# Designing a minibinder for a cupin protein

The target is a cupin type-2 domain-containing protein from Planctomycetaceae.

Target sequence: MSQVSEEVVHGQGYDCFAAGPMESWMRFRLSPPETPLPTRGKYFLRKYLNSDGLEMSINTLPAGREMPFVHRHKENDEIYFVIQGQGQFQAGTDVFDVSEGFFIRLSPEVPRVWRNNSEEPLYYLVIQYRADSCVTGTIQDGERLEDHPIAWREGPEDDAPHGS

Starting binder sequence: EEEEEEEELGPLTLEEAVALLKSKGFSDEEIEEFKEFVAAMKEKLKDKSPEEKREQAKATLMWGYPVPGKNRPAAAYAKLFLAVIQ

In silico complex, binder last:
């Protein structure tokens, strides 16, 4: 149940989450206090990444499974990104196929439901955020640093996930 | 309002819900999974009030607990589940 804490590293101004290979994502358990049974195949990362600006989940939908209800959101936009696999997505009354590399943005009020009508797992991200939260965007929010040296190592770090 | 509060089915026995699942074309394997899901939920909720049972069973589905994807609406599976858990 607490396996997630071993995947998390917190540094000075950065946070890492090591989800591992997608085939292993079903190991994560989501246990909200209002549900008596844990859910597999959906896991939220905001708390572990300290991401106050957005929420994100890693998702696995097994072959032949579907979401049980159509739903929508009250305030957040969502982006879905299909990492691997294929399925069907309904946005409002429009139904379309989705597959690897497909992105969907939904305004909060748009009803949504999706399924994996294939023989293989469907892996995807879901990102929730407030519209208008992005300041500038692109590389224009970036700033070159001239006084911070680059410190590459000669090879990969040892077995420690961070700080080696 | 795209999906009103579903008219809740009155309480059903597990046997009645299984019969309805069969009539909707769910496989024996899907029905066995339904029975296991109901049993696990009832055990977790055994000490809860009827209102708590309804709310927590609904919450489980609303958090996106995936269900077998027969080409009928998933709402039918979810309605039968909720009717048995009451």
């Amino acid at each position: 149940m607490s396996q997630v804490s071993e995947e998390v590293v917190h540094g000075q101004g950065y946070d890492c989450f090591a989800a591992g290979p997608m085939e292993s994502w079903m190991r994560f358990r989501l246990s909200p206090p209002e549900t008596p049974l844990p859910t597999r195949g959906k896991y939220f990362l905001r708390k572990y990444l300290n991401s106050d600006g957005l929420e994100m989940s890693i998702n696995t939908l097994p072959a032949g499974r579907e979401m049980p209800f159509v739903h929508r959101h009250k305030e957040n936009d969502e982006i879905y990104f299909v990492i691997q696999g294929q399925g069907q997505f309904q946005a409002g009354t429009d139904v379309f196929d989705v597959s690897e590399g497909f992105f969907i943005r939904l305004s909060p009020e748009v009803p949504r439901v999706w399924r994996n009508n294939s023989e293989e797992p469907l892996y995807y991200l879901v990102i929730q955020y407030r519209a208008d939260s992005c300041v500038t965007g692109t590389i224009q929010d970036g700033e070159r640093l001239e006084d911070h040296p680059i410190a590459w190592r000669e090879g990969p770090e040892d077995d420690a996930p961070h700080g080696s | 309002e795209e999906e009103e509060e579903e008219e809740e089915l009155g309480p059903l026995t597990l046997e009645e819900a299984v019969a309805l699942l069969k009539s909707k074309g769910f496989s024996d394997e899907e029905i066995e999974e339904f029975k296991e899901f109901v049993a696990a939920m009832k055990e977790k909720l055994k000490d809860k009030s009827p209102e708590e049972k309804r709310e927590q069973a609904k919450a489980t589905l609303m958090w996106g607990y995936p269900v077998p994807g027969k080409n009928r609406p998933a709402a039918a599976y979810a309605k039968l589940f909720l009717a048995v858990i009451q």

All structures and binding outcomes here are computed predictions, not measurements.

## 1. Ala75 to Asn

Here we examine Ala75 to Asn, at a binder loop position that only grazes target Pro68. Predicted binding is enhanced, and this design becomes the template, the best so far and the basis for further changes. Asn75 rests against Pro68 and forms backbone-mediated hydrogen bonds with it and target Glu66, probably anchoring the loop.

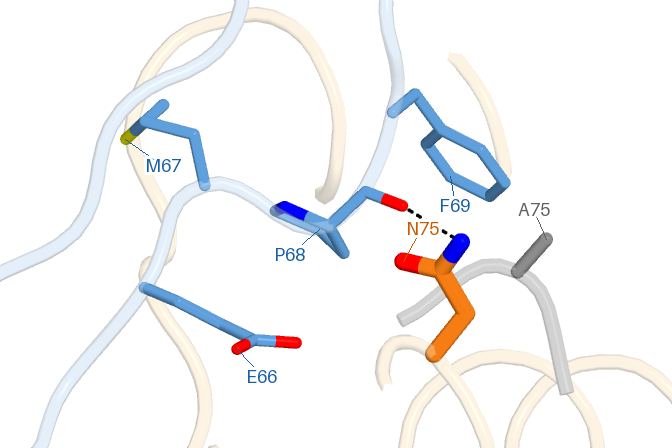
Ala75 to Asn, with the old side chain gray, the new one orange, and target residues Glu66 through Phe69 blue. Dashes in these pictures mark polar contacts in a single prediction; some don't hold up in repeat predictions, and the text doesn't count them.

## 2. Tyr65 to Glu

Binder loop residue Tyr65 lies against target Arg40 and hydrogen-bonds to it. Predicted affinity for the Glu variant drops sharply, and no reliable bound arrangement emerges. Opposite charges can attract, but that apparently cannot replace the ring's packing.

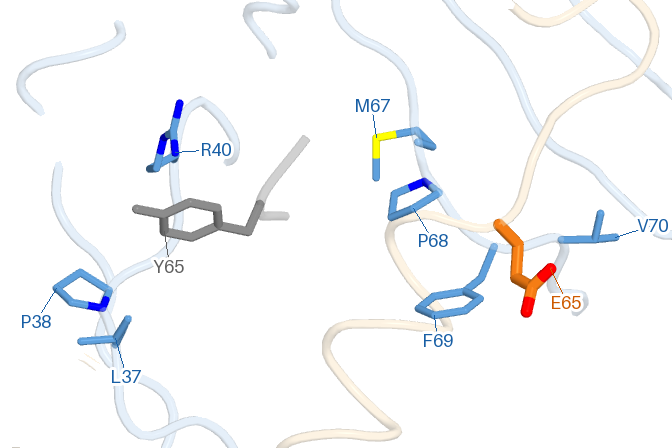
Tyr65 to Glu, overlaid on the template's pose, near target Pro38, Arg40 and Met67.

## 3. Gly69 to Val

Gly69, in the binder loop, makes a backbone-to-backbone hydrogen bond with target Gly64. By the model's reckoning, the Val variant is a far weaker binder than the template. Its placement is uncertain; perhaps branched valine cannot adopt the backbone shape that glycine allows.

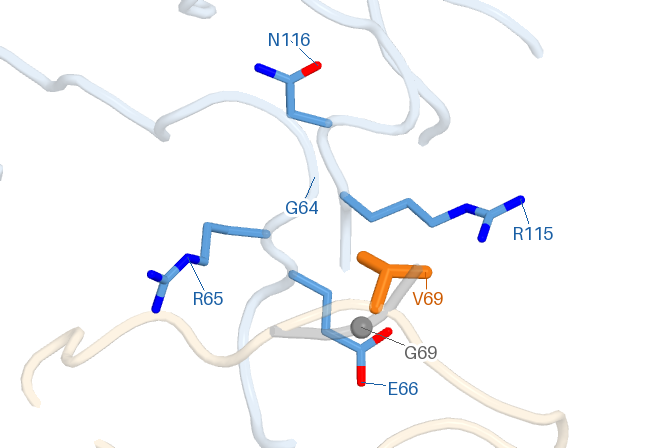
Gly69 to Val, near target Gly64, Arg65 and Glu66.

## 4. Pro66 to Tyr

Binder loop residue Pro66 touches target Leu61. With Tyr here, the binder is predicted to grip the target worse. The ring reaches target Gly41, Leu61 and Met67, and the backbone bonds to target Arg65, but contacts elsewhere disappear. Accommodating the bulk may strain the loop.

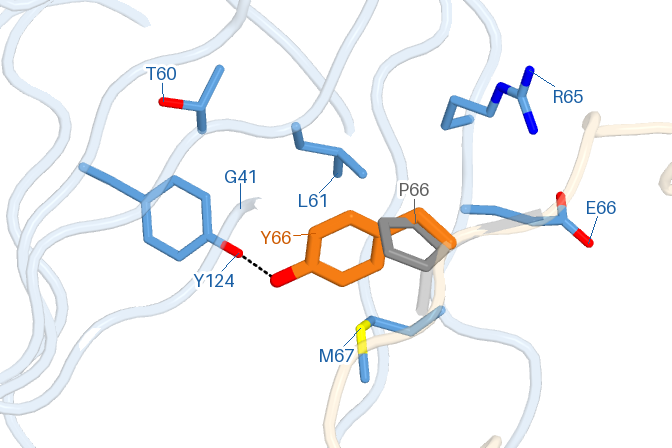
Pro66 to Tyr, near target Gly41, Leu61, Arg65 and Met67.

## 5. Tyr65 to Asp

Binder Tyr65, the partner of target Arg40, now becomes Asp. Relative to the template, this seems to strongly disfavor complex formation in the model. As with Glu, no convincing complex forms, suggesting that an acid is a poor substitute for the aromatic ring.

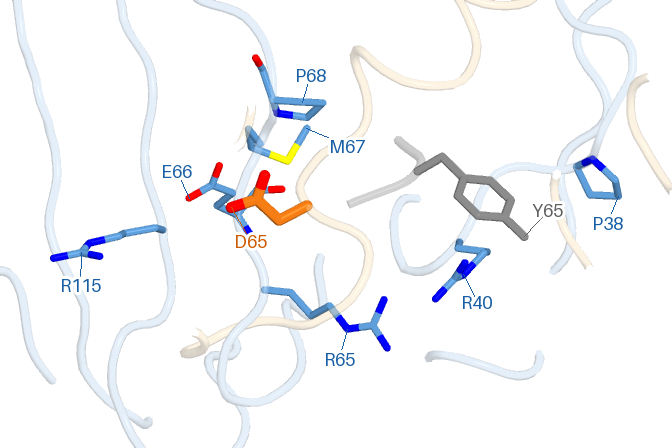
Tyr65 to Asp, overlaid on the template's pose, near target Arg40, Arg65 and Glu66.

## 6. Leu61 to Val and Ala78 to Val

Leu61, in binder helix 3, contacts target Phe69, while Ala78, in helix 4, contacts target Pro68. Once both become Val, binding is expected to decrease. Both valines touch Pro68 and Val61 retains Phe69, but the binder loop loses hydrogen bonds to target Arg40 and Glu66. Valine's poor fit to helices may contribute at either position.

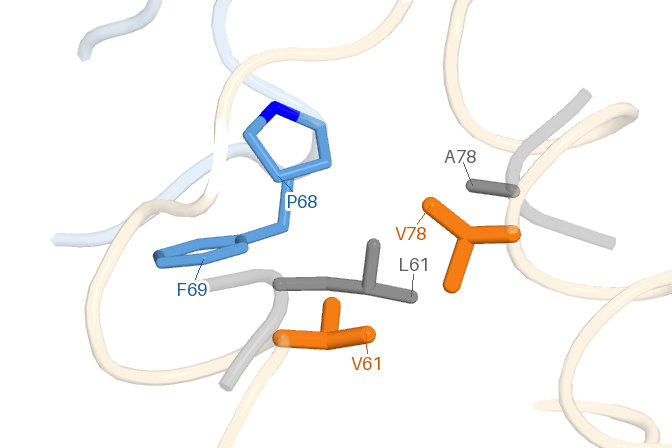
Leu61 to Val and Ala78 to Val, beside target Pro68 and Phe69.

## 7. Trp63 to Gly and Asn75 to Ser

Here we change binder loop residues Trp63, which touches target Thr35, and Asn75, which bonds to target Glu66 and Pro68. Predicted binding is greatly diminished, with no dependable placement. Lost aromatic packing, lost hydrogen bonding or both could be responsible.

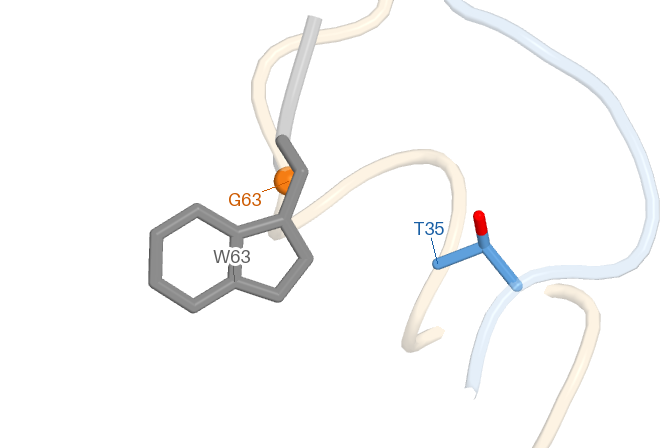
Trp63 to Gly, beside target Thr35.

## 8. Ala59 to Ser and Gly64 to Gln

Ala59, in binder helix 3, brushes target Glu34 and Thr35, and binder Gly64 pairs backbones with target Arg40. Predicted affinity for the double variant goes down. Ser59 remains marginal, while Gln64 keeps the backbone bond and adds target Thr39, Lys42 and Met67. Binder Ala40 leaves target Leu37, but the contacts do not clearly explain the decline.

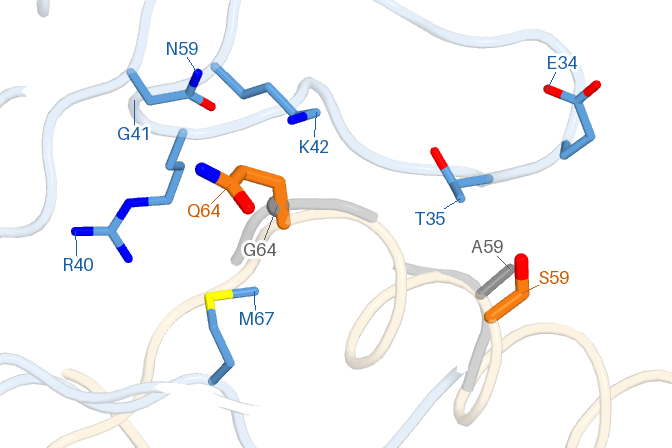
Gly64 to Gln and Ala59 to Ser, near target Glu34, Thr35, Arg40 and Lys42.

## 9. Met41 to Asp and Val67 to Leu

Met41, in binder helix 2, covers target Pro36 and Leu37. Binder Val67 pairs backbones with target Glu66 and touches target Pro68. By the model's reckoning, this variant is a much weaker binder, without a trustworthy bound structure. A charge against a nonpolar patch is a plausible cause, though Leu67 may also contribute.

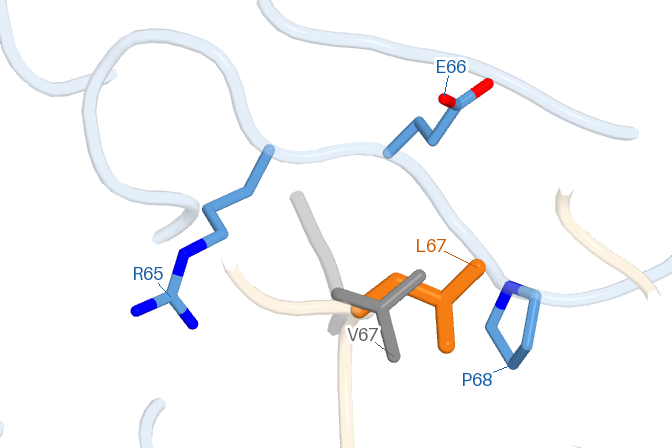
Val67 to Leu, near target Arg65, Glu66 and Pro68.

## 10. Phe37 to Arg

Phe37, also in binder helix 2, presses against target Leu37. With Arg, the modelled grip is far worse, and the binder finds no clear position. The change probably removes hydrophobic packing and may bring positive charge near target Arg65.

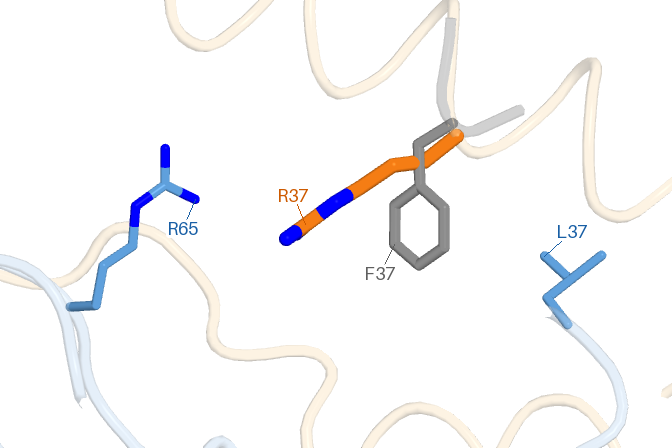
Phe37 to Arg, near target Leu37 and Arg65.

## 11. Pro66 to Gly

Binder Pro66, resting on target Leu61, now becomes Gly. In the prediction, this seems to strongly favor complex formation, and the design becomes the template, retaining Asn75.

The Gly66 backbone bonds to target Arg65, and binder Lys58, Ala59 and Thr60 meet target Phe69, Glu34 and Thr35, respectively, although some loop hydrogen bonds are lost. Tyr66 also bonds to Arg65, so that alone cannot explain the gain. Glycine's small size and flexibility may let the binder settle better.

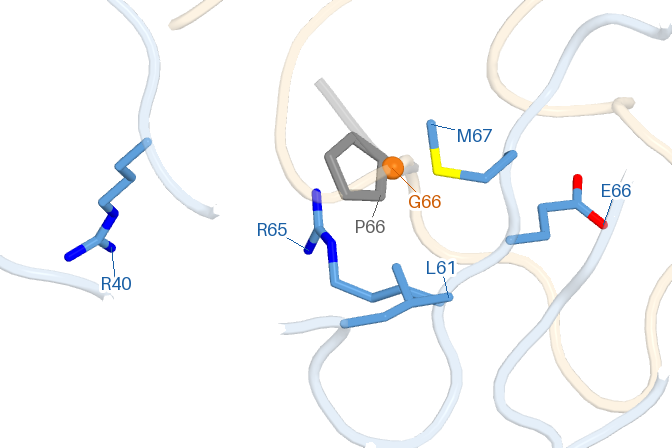
Pro66 to Gly, near target Arg40, Leu61 and Arg65.

## 12. Gln56 to Tyr and Asn75 to Phe

Gln56, in binder helix 3, skims target Glu34 and Pro36, while binder Asn75 engages target Glu66 and Pro68. Once both become aromatic, binding is expected to decrease steeply. Tyr56 lies against Pro36, but Phe75 makes no lasting target contact. Losing the Asn75 anchor may matter, although this design cannot separate the changes.

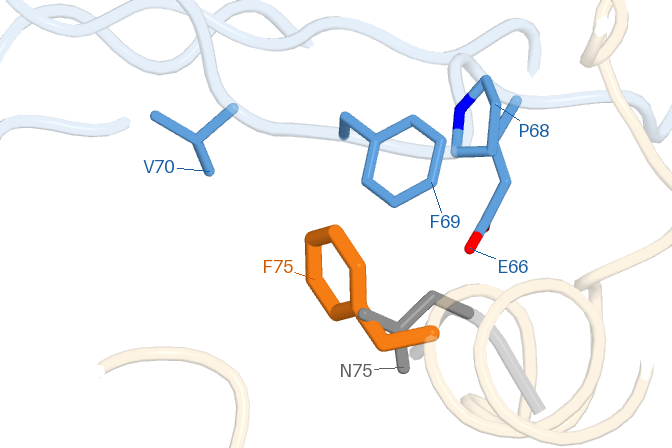
Asn75 to Phe, near target Glu66, Pro68 and Phe69.

## 13. Leu61 to Val

Here binder Leu61, which contacts target Phe69, becomes Val alone. Predicted binding is greatly diminished. Val61 touches target Pro68 and Phe69, but binder Leu45, Ala59 and Thr60 lose their respective contacts with target Pro36, Glu34 and Thr35. The shorter, β-branched side chain may shift helix 3, consistent with design 6.

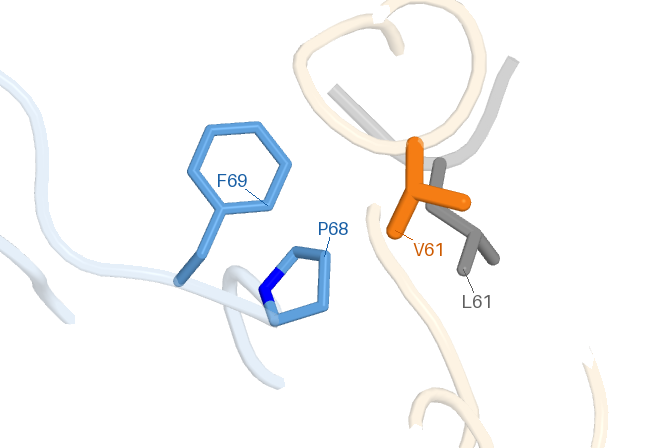
Leu61 to Val, beside target Pro68 and Phe69.

## 14. Gln56 to His

Binder Gln56 makes only glancing contact with target Glu34 and Pro36. Predicted affinity for the His variant falls sharply. His56 sits against Pro36, while binder Trp63 loses target Pro32 and binder Lys70 loses target Asn117. A ring here may disturb the fit, as Tyr56 might, but these contacts hardly explain so large a drop.

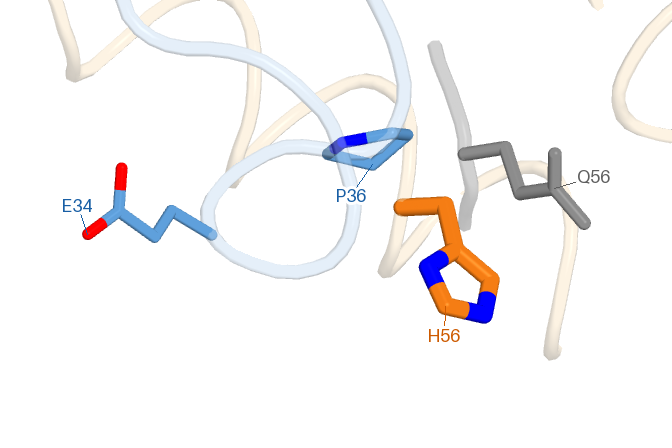
Gln56 to His, beside target Glu34 and Pro36.

## 15. Lys53 to Arg and Thr60 to Gln

In binder helix 3, Lys53 has no persistent target partner, and Thr60 touches target Thr35. By the model's reckoning, the double variant is a stronger binder, and both changes enter the template. Gln60 reaches target Pro36 and Leu37 and hydrogen-bonds to the Leu37 backbone, while Arg53 remains unengaged. Glutamine's longer reach offers a possible explanation, but neither change is tested alone.

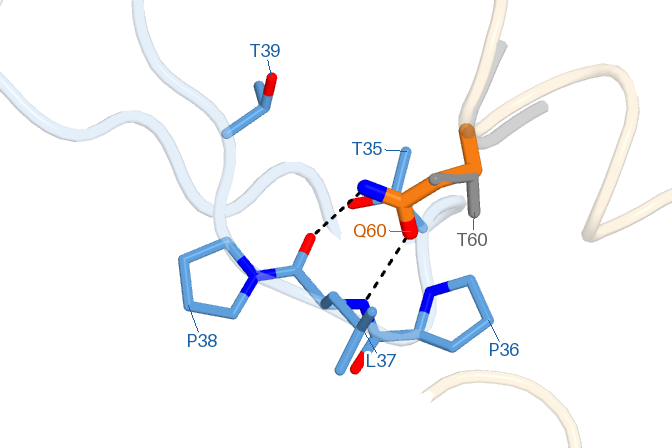
Thr60 to Gln, near target Thr35, Pro36 and Leu37.

## 16. Glu33 to Tyr and Val67 to Gln

Glu33, in binder helix 2, forms a salt bridge with target Arg65, and binder Val67 meets target Glu66 and Pro68. Relative to the template, these changes seem to strongly disfavor the modelled complex, leaving its geometry uncertain. Losing either the charge pair or valine's nonpolar packing could account for this.

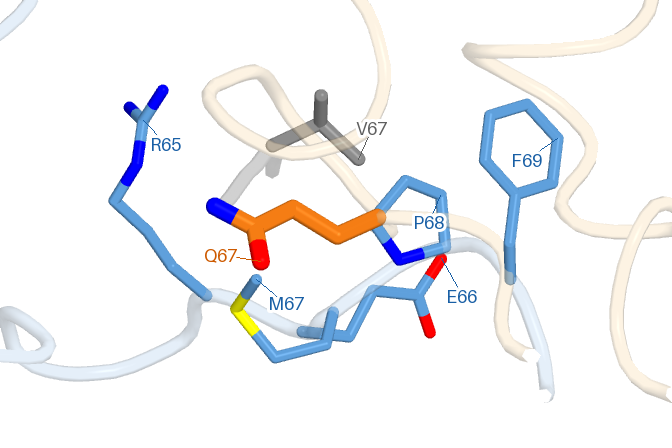
Val67 to Gln, overlaid on the template's pose, near target Arg65, Glu66 and Pro68.

## 17. Glu16 to Gln

Glu16, in binder helix 1, has no stable target contact. Once it becomes Gln, binding is expected to stay about level, and the template is kept. Gln16 also lies outside the interface, which probably explains the indifference.

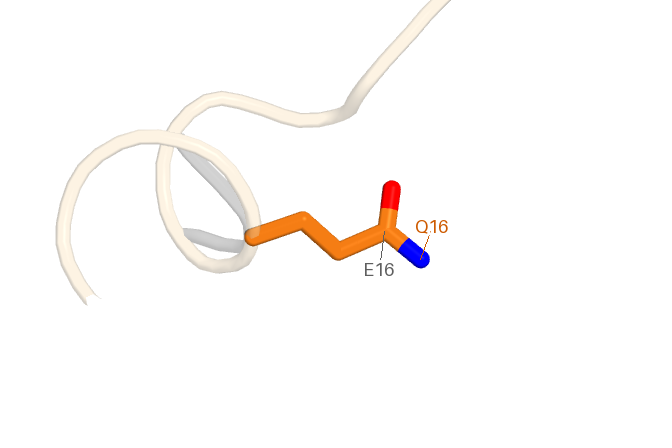
Glu16 to Gln, with no target residue close enough to draw.

## What this target wants from a binder

Design 15 is the overall best, combining Lys53 to Arg, Thr60 to Gln, Pro66 to Gly and Ala75 to Asn. It is predicted to bind far better than the starting design, with a confidently modelled interface.

Final binder sequence: EEEEEEEELGPLTLEEAVALLKSKGFSDEEIEEFKEFVAAMKEKLKDKSPEERREQAKAQLMWGYGVPGKNRPANAYAKLFLAVIQ

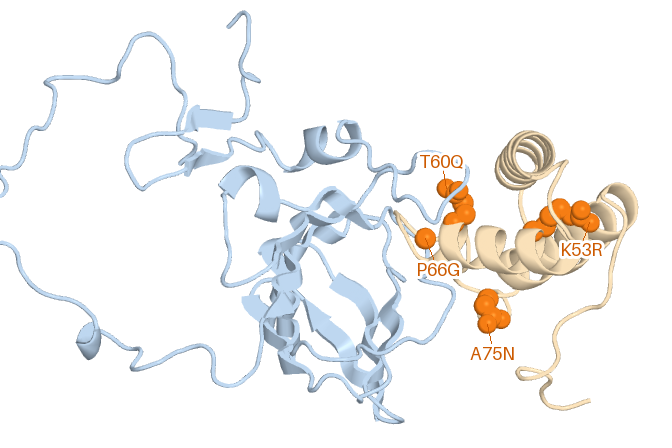
The final complex, with the target pale blue, the binder pale orange and the changed side chains as orange spheres.

The predictions favor nonpolar cover for target Pro36 and Leu37, supplied by binder Phe37, Met41 and Leu45. Binder Gln60, introduced alongside Arg53, adds a hydrogen bond to the target backbone there. Binder Leu61 suits target Phe69, while the rings of binder Trp63 and Tyr65 lie against target Phe44 and Arg40, respectively.

Along target Gly64 through Pro68, the predictions favor a closely fitting binder loop that bonds through its backbone, with glycine at 66 and 69, valine at 67 and asparagine at 75. Binder Glu33 complements target Arg65. The evidence for binder positions 33, 41, 63 and 67 comes only from paired changes, and Leu45 is untested.

In the binder, the predictions argue against acids at 65, arginine at 37, valine at 61 or 69, and aromatic rings at 56 or 66. A side chain that adds local contacts can still lower predicted affinity, so judge each change across the whole interface.